# Mutating a minibinder against Peptostreptococcus SecA

The target was the preprotein translocase subunit SecA from Peptostreptococcus, possibly a single domain of it: MLFEKWRNLSENQENEEAEIKFWEEFLKAETSIYNTVLNNKTDLIAGKLVDLAKQYNTSAEFFMGFLDGVNESLESELDLEKIEEDTLISAKISWEKLYFNMVHVEAHWLYNLKGWDDILSEDFRKKTQREFNKSKIVVKEEKIGRNDACPCGSGKKYKKCCGK

The starting design was a 78-residue minibinder: MRIELAIELRPDTVTVYIIEVSDDGRARVVGRLTRELPKSSLGRHALLFGLFQARREVEDTPDPDRAEELVARILRLQ

Predicted structure:
């Protein structure tokens, strides 16, 4: 199953260096796909998965990773576990959902892509960002910073006591 | 001295170790920050992007307190 292959690659790299290289390569490919989609205003991604992967100059597994990331921004979510290389994909992007989701995960390298300028109004984009900034809730369970006094009462900084 | 970030991915969590490496090559952990991975796949991708950029920034300007602040912001532990 192609989605299972994607998950296995993303979760089971041989070592930390291989894992970092894998994620750097995937994230570059994912960003490139979004950039192409936005520049061409491609609101319907359609065709066989293997052909789409070739069209976007990436592997079937990386294209599945892109679909995994964009799925909740589609008008109708795909059943990713049923997709194989010869599956006909019909993925209709909701631009407003996609922009909203990119802002809410703070993916500024995605929501600042120039292609957005011709898709969503400046007013809509500014409003979405302002509403996100207002909606940020400071977590009441505060982290203990490395330089904060240790909660054990020793008088030491956390980094030199319990946070060793 | 230099600062390194070691990123540990588990199925449901990510842990970032802040490691101080002295000029003689001795290493010690000077910070450890853990959070649950976002449920959304795009959120997980964005988190990892931020951490890999932070790793590069920390290596360029080694300061363990600034490294902790940067990682905490990326992990949204505030």
């Amino acid at each position: 199953m192609l989605f299972e292959k994607w998950r296995n690659l993303s979760e089971n790299q041989e070592n930390e260096e291989a894992e970092i290289k894998f994620w750097e390569e995937f994230l570059k490919a994912e960003t490139s796909i979004y950039n192409t989609v936005l520049n061409n205003k491609t609101d319907l991604i359609a065709g066989k998965l293997v052909d789409l992967a070739k069209q976007y100059n990436t592997s079937a597994e990386f294209f599945m990773g892109f679909l995994d990331g964009v799925n909740e921004s589609l008008e109708s979510e795909l059943d990713l576990e049923k997709i194989e290389e010869d599956t006909l994909i019909s993925a209709k992007i909701s631009w407003e959902k996609l922009y909203f989701n990119m802002v809410h995960v703070e993916a500024h390298w995605l929501y600042n892509l120039k292609g957005w300028d011709d898709i969503l109004s400046e007013d809509f984009r500014k409003k979405t960002q302002r509403e996100f900034n207002k909606s940020k809730i400071v977590v009441k369970e505060e982290k203990i910073g490395r330089n904060d006094a240790c909660p054990c009462g020793s008088g030491k900084k956390y980094k030199k006591c319990c946070g060793k | 001295m230099r600062i390194e970030l070691a990123i540990e991915l588990r199925p449901d969590t990510v842990t970032v170790y802040i490691i101080e490496v002295s000029d003689d090559g001795r290493a010690r952990v000077v910070g450890r920050l853990t959070r649950e991975l976002p449920k959304s796949s795009l959120g997980r991708h964005a988190l990892l992007f931020g951490l890999f950029q932070a790793r590069r920034e920390v290596e360029d300007t080694p300061d363990p307190d600034r490294a902790e602040e940067l990682v905490a912001r990326i992990l949204r532990l505030q």

The site was mostly helical. The binder's first helix lay across the target's Ile20, Trp23, Leu27, Val105 and Trp109, a hydrophobic surface bordered by the acidic Glu24, Glu30, Asp68 and Glu106. Its first strand ran past target Glu16 and Glu19, and its second helix reached target Arg146.

All structures and outcomes here were predicted by computer, and none was measured at the bench. Each candidate was made from the best design so far, the baseline, and compared with it.

## The start of helix 1 and the neighboring strands

The first candidate combined Leu42Glu and Arg76Gln. Binder Leu42 had rested against the target's Asn101, Met102 and Val105, while Arg76, in the C-terminal loop, formed a salt bridge with target Glu106. Predicted binding was greatly reduced, and the candidate was dropped. It could not be placed reliably on the target. Burying a carboxylate and removing a salt bridge could each be costly, but their effects were not separated.

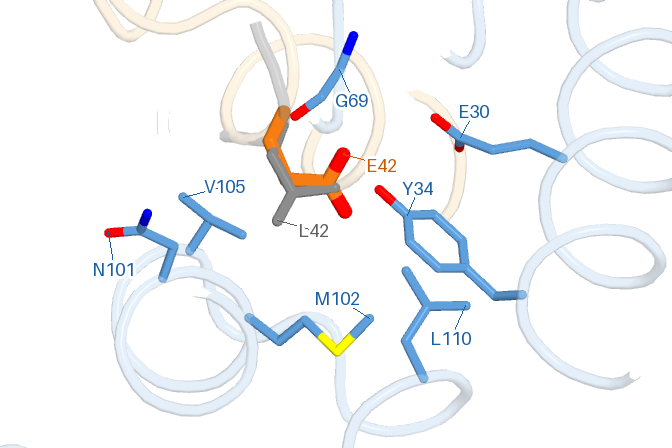
Leu42Glu near target Asn101, Met102 and Val105, with the old side chain gray, the new one orange and target residues blue, as in all close-ups. Throughout, dashed lines are the polar contacts of just the one model drawn; some don't hold up in repeat predictions, and the text doesn't count them.

Next came Leu9Ala and Gly31Arg, in strands 1 and 3. Leu9 had leaned on target Glu19, and Gly31 had only grazed target Arg146. This pair was predicted to bind worse and was set aside. Neither new residue held a contact. Binder Leu42 gained target Gly69, but Phe52 and Arg55 lost target Leu27 and Ile20, respectively. Lost leucine packing or repulsion between the arginines may have been responsible.

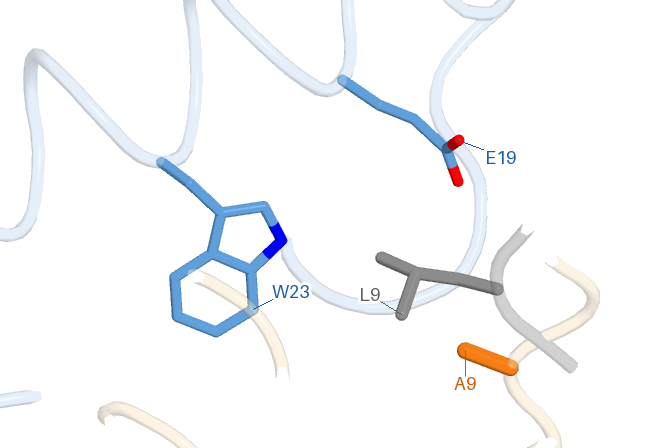
Leu9Ala beside target Glu19 and Trp23.

Ala6Ser was tried with Ser41Lys. Ala6 had made glancing contact with target Glu16, and Ser41 had hydrogen-bonded to target Asp68. Predicted binding improved, and both mutations entered the baseline. Ser6 now hydrogen-bonded to Glu16, Lys41 made a salt bridge with Asp68, and binder Ser40 picked up a hydrogen bond to target Glu72. A hydroxyl and a positive charge both plausibly suited this acidic rim, though neither was tested alone.

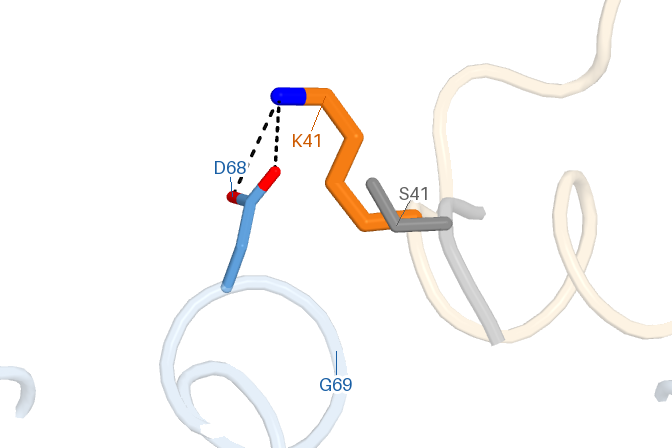
Ser41Lys beside target Asp68 and Gly69.

## Helix 1 across Trp23 and Trp109

Another candidate paired Phe49Ile with Arg76Ser. Phe49 had packed against the target's Leu27 and Trp109, and Arg76 had lain along target Glu106, pairing with its charge. Predicted binding fell sharply, so the baseline stood. Ile49 kept both partners, whereas Ser76 held none. Binder Arg44 gained a salt bridge to target Glu11, but His45 lost target Leu27 and Arg55 its bridge to target Glu17. Losing Arg76 was a shared suspect with the first candidate, although isoleucine might also have fitted Trp109 less well than a flat ring.

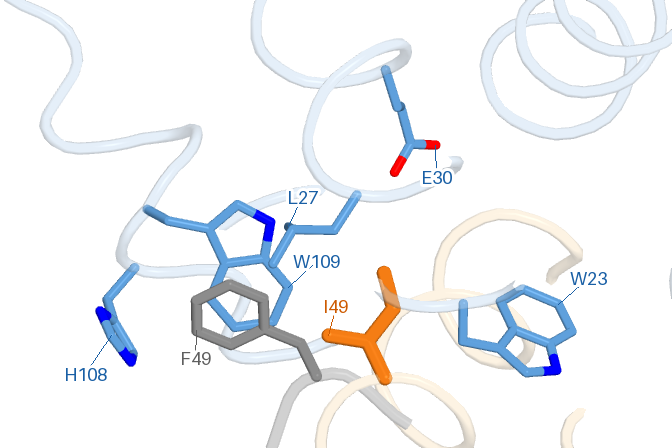
Phe49Ile with target Trp23, Leu27 and Trp109.

Phe52Ser came with Asp65Met. Phe52 had covered the target's Ile20, Trp23, Glu24 and Leu27, while Asp65, in helix 2, had no stable partner in this baseline. The candidate was predicted to bind much worse and was discarded. The binder shifted, Ser52 made only a hydrogen bond to Glu24, and Met65 found no partner. The likeliest explanation was that serine left the hydrophobic patch uncovered.

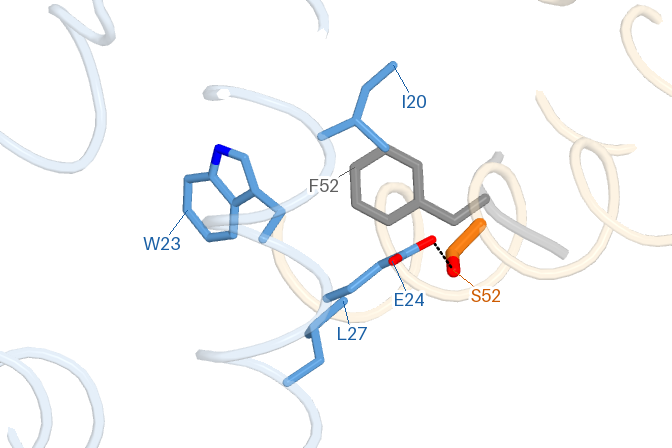
Phe52Ser facing target Ile20, Trp23, Glu24 and Leu27.

His45Arg and Arg55Tyr followed. His45 had nestled among the target's Trp23, Phe26, Leu27 and Glu30, hydrogen-bonding to Glu30. Arg55 had touched target Ile20 and paired with target Glu17. Predicted binding was reduced, and neither mutation was kept. Arg45 made a salt bridge with Glu30 and a hydrogen bond to the backbone of target Gly65, but gave up Trp23. Tyr55 retained only Ile20. The new polar contacts may not have repaid the loss of histidine's compact fit, though the tyrosine could also have contributed.

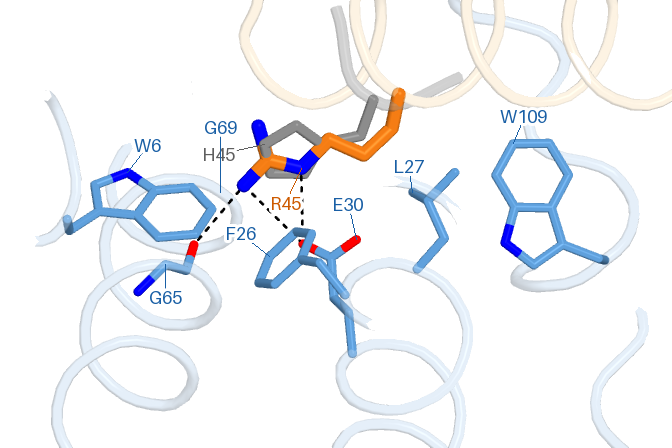
His45Arg among target Phe26, Leu27, Glu30 and Gly65.

Phe52Leu, on its own, replaced the ring that spanned the target's Ile20, Trp23, Glu24 and Leu27. This design was predicted to bind better and became the baseline. Leu52 kept all those partners except Leu27. Binder Leu42 gained target Tyr34, while His45 lost Leu27 and Arg55 lost target Glu17. The contacts did not readily explain the gain. Perhaps leucine covered the patch while letting the helix settle more comfortably.

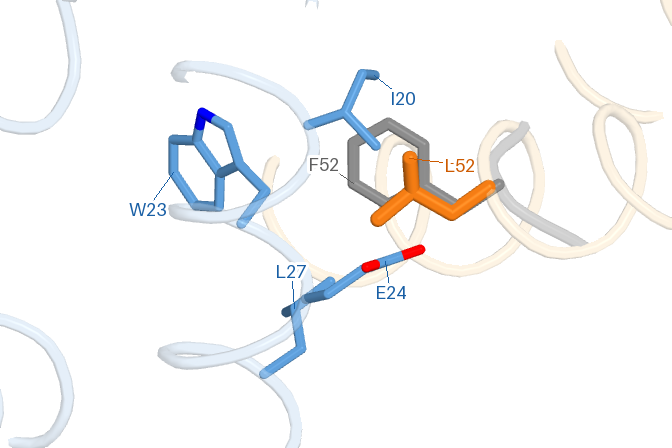
Phe52Leu against target Ile20, Trp23, Glu24 and Leu27.

Gly43Ala, Leu48Ile and Phe49His were then introduced together. Gly43 had brushed target Val105, Leu48 had sat on target Trp23, and Phe49 on target Leu27 and Trp109. Predicted binding improved, and all three were carried forward. Ala43 packed against Val105, Ile48 and His49 kept their predecessors' partners, and binder Leu42 lost target Tyr34. Alanine added a methyl group and generally stabilizes helices relative to glycine, which offered one explanation, but the credit could not be assigned.

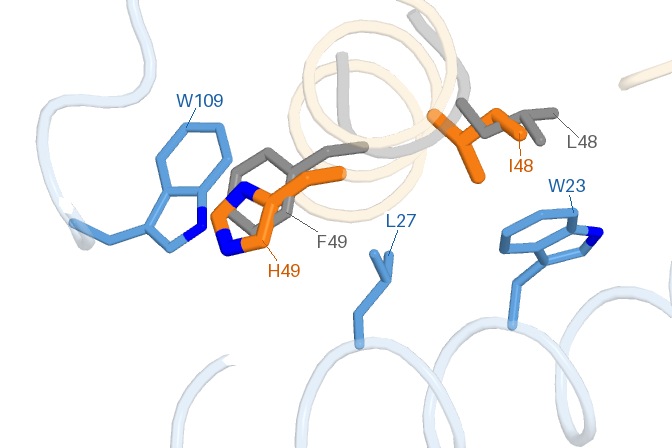
Phe49His and Leu48Ile beside target Trp23, Leu27 and Trp109.

His49Tyr enlarged the ring lying against the target's Leu27 and Trp109. Predicted binding was essentially unchanged, so histidine stayed. Tyr49 touched the same residues, suggesting that this spot accepted flat rings of different sizes and had little use for the extra hydroxyl.

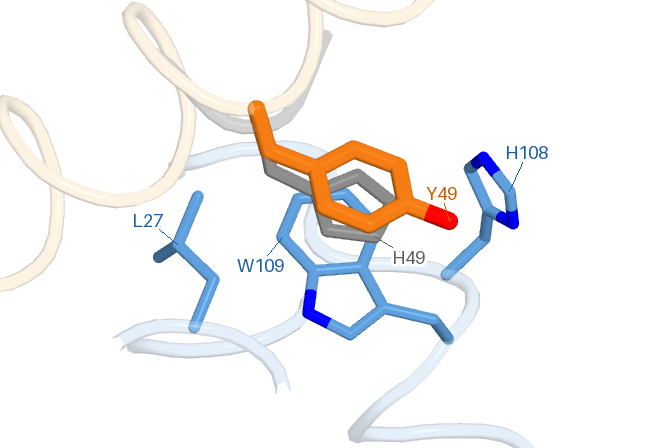
His49Tyr near target Leu27, His108 and Trp109.

## The rim and the C-terminal loop

One candidate carried Ser6Tyr, Lys41Tyr and His49Arg. Ser6 had hydrogen-bonded to target Glu16, Lys41 had paired with target Asp68, and His49 had contacted target Leu27 and Trp109. The result was a large reduction in predicted binding, and the baseline was retained. Tyr6 merely packed against Glu16. Tyr41 touched Asp68 and hydrogen-bonded to target Arg7, while Arg49 kept the histidine's partners. The binder moved, gaining some contacts elsewhere as its Leu52 lost target Glu24. Losing the rim's original polar pairings, or placing a charge on a hydrophobic surface, could have accounted for the drop.

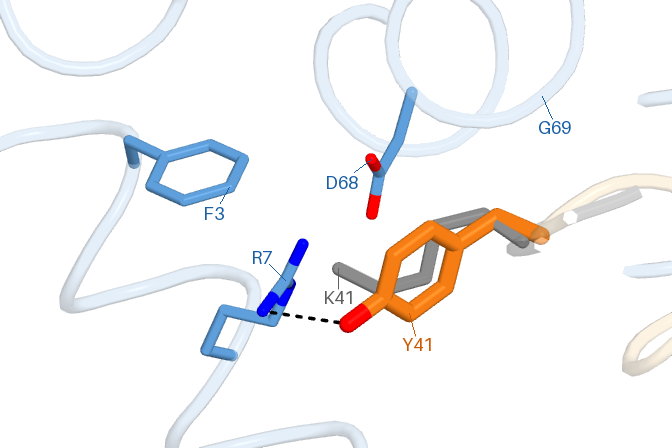
Lys41Tyr near target Phe3, Arg7, Asp68 and Gly69.

Leu77Ile altered a loop residue with no lasting contact with the target. Predicted binding stayed about level, and the mutation was not adopted. Ile77 also made no stable contact, as might be expected of a conservative swap off the interface. Binder Pro11 touched target Glu11, to no evident benefit.

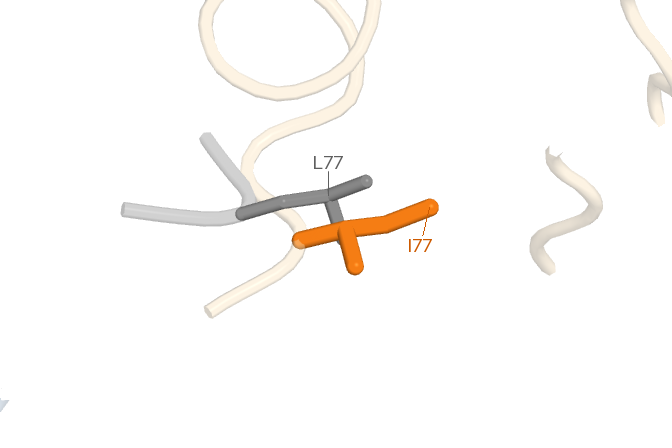
Leu77Ile, with no target residue close enough to be drawn.

## Around Ile20 and Val105

Leu33Phe was combined with Leu52Ile. Leu33, in strand 3, had no regular target partner, while Leu52 had packed on the target's Ile20, Trp23 and Glu24. The candidate was predicted to bind about as well as the baseline, which was kept. Phe33 stayed off the interface, and Ile52 preserved the leucine's contacts. Binder Pro11 gained target Glu11, and Leu9 lost a contact with Trp23. Position 52 appeared to accept either branched side chain.

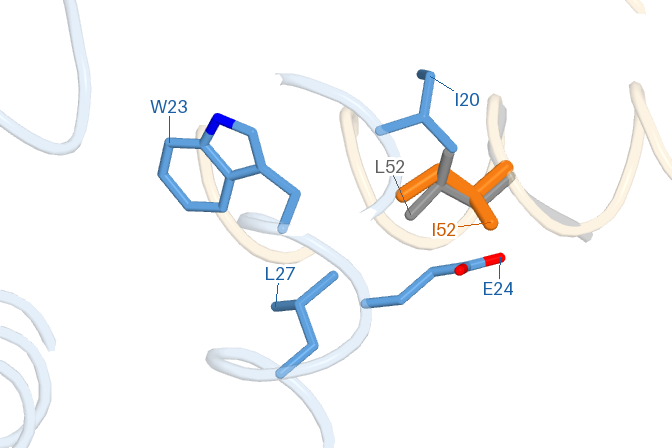
Leu52Ile against target Ile20, Trp23, Glu24 and Leu27.

Ile7Leu changed a strand 1 residue whose backbone hydrogen-bonded to target Glu16. Predicted binding hardly moved, and isoleucine remained. Leu7 kept that bond, which needed no particular side chain, and added packing on target Ile20. Binder Leu9 lost target Trp23, possibly cancelling any gain.

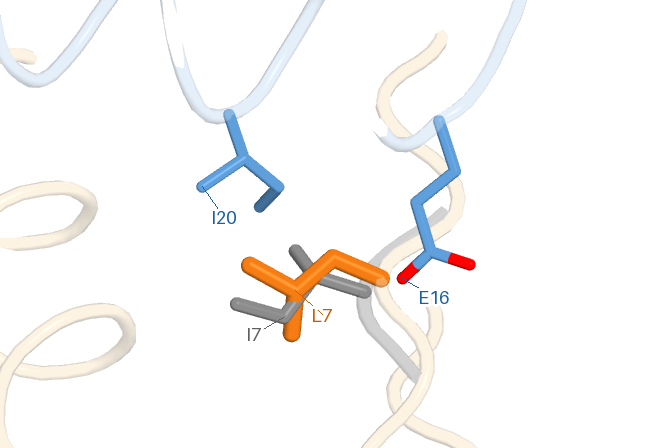
Ile7Leu beside target Glu16 and Ile20.

Leu33Glu, Ala46Val and Arg55Asn made up the next candidate. Leu33 had lain off the interface, Ala46 against target Val105 and Trp109, and Arg55 along target Ile20. It was predicted to bind worse and was not kept. Val46 additionally touched target Ala107, but the binder shifted and its Leu42 lost target Asn101, while Pro11 gained target Glu11. Asn55 scarcely reached Ile20, and Glu33 had no partner. Valine may have crowded a tight spot, although the shorter residue at 55 or a charge disturbing the binder's fold could also have mattered.

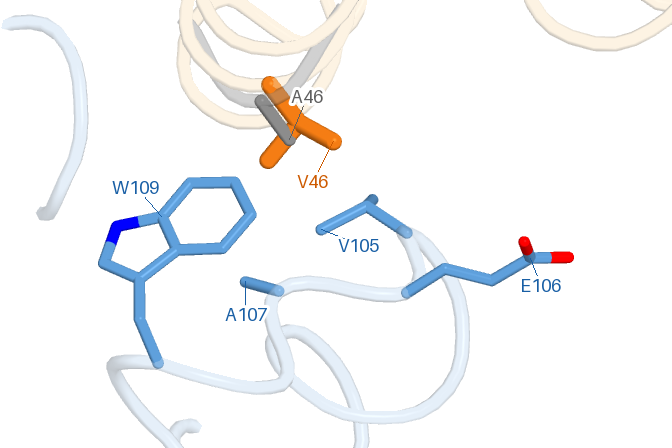
Ala46Val near target Val105, Ala107 and Trp109.

## Helix 2 and Arg146

Glu68Lys reversed the charge of a binder residue that had packed against target Arg146 and formed a salt bridge with it. Predicted binding was practically unchanged, and the glutamate was retained. Lys68 made no persistent contact, so this peripheral bridge probably contributed little.

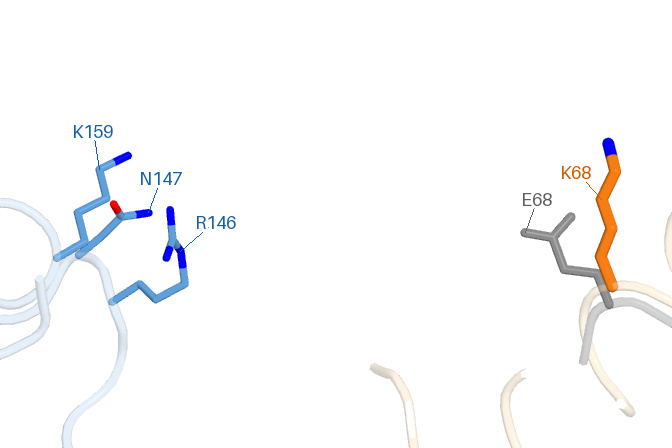
Glu68Lys near target Arg146, Asn147 and Lys159.

## The whole interface

The best design carried Ala6Ser, Ser41Lys, Gly43Ala, Leu48Ile, Phe49His and Phe52Leu. It was predicted to bind far better than the starting design, with a confidently modelled interface.

Its sequence was: MRIELSIELRPDTVTVYIIEVSDDGRARVVGRLTRELPKSKLARHALIHGLLQARREVEDTPDPDRAEELVARILRLQ

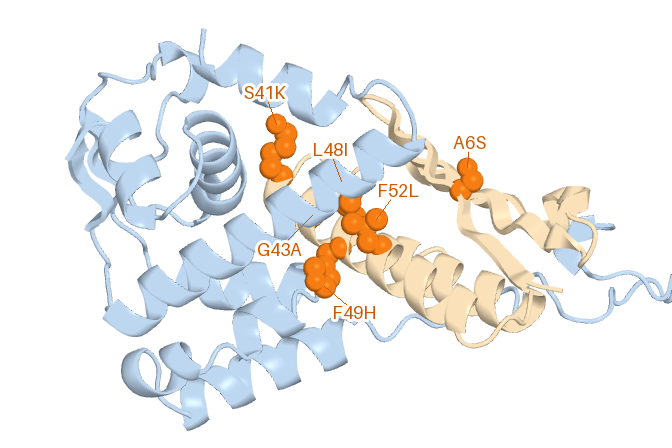
The final complex, with the target pale blue, the binder pale orange and side chains that differ from the start as orange spheres.

The predictions favored a binder whose first helix fitted closely over the target's hydrophobic surface. The clearest preference was at binder position 52, over target Ile20 and Trp23, where leucine outperformed phenylalanine and isoleucine appeared comparable to leucine. Histidine or tyrosine served at 49, against target Leu27 and Trp109. The favored helix also had leucine at 42 and alanines at 43 and 46 around target Val105, histidine at 45 toward target Glu30, and isoleucine at 48 on target Trp23.

At the acidic rim, the predictions favored binder Ser6 for target Glu16, Lys41 for target Asp68 and Arg76 for target Glu106, with Leu9 and Arg55 left in place. Binder positions 7, 68 and 77 tolerated the substitutions tried.

The features to avoid, all inferred from combined mutations, were a charge at binder position 42 or 49, arginine at 45, extra bulk at 46, serine at 52, tyrosines at 6 and 41, and loss of Arg76.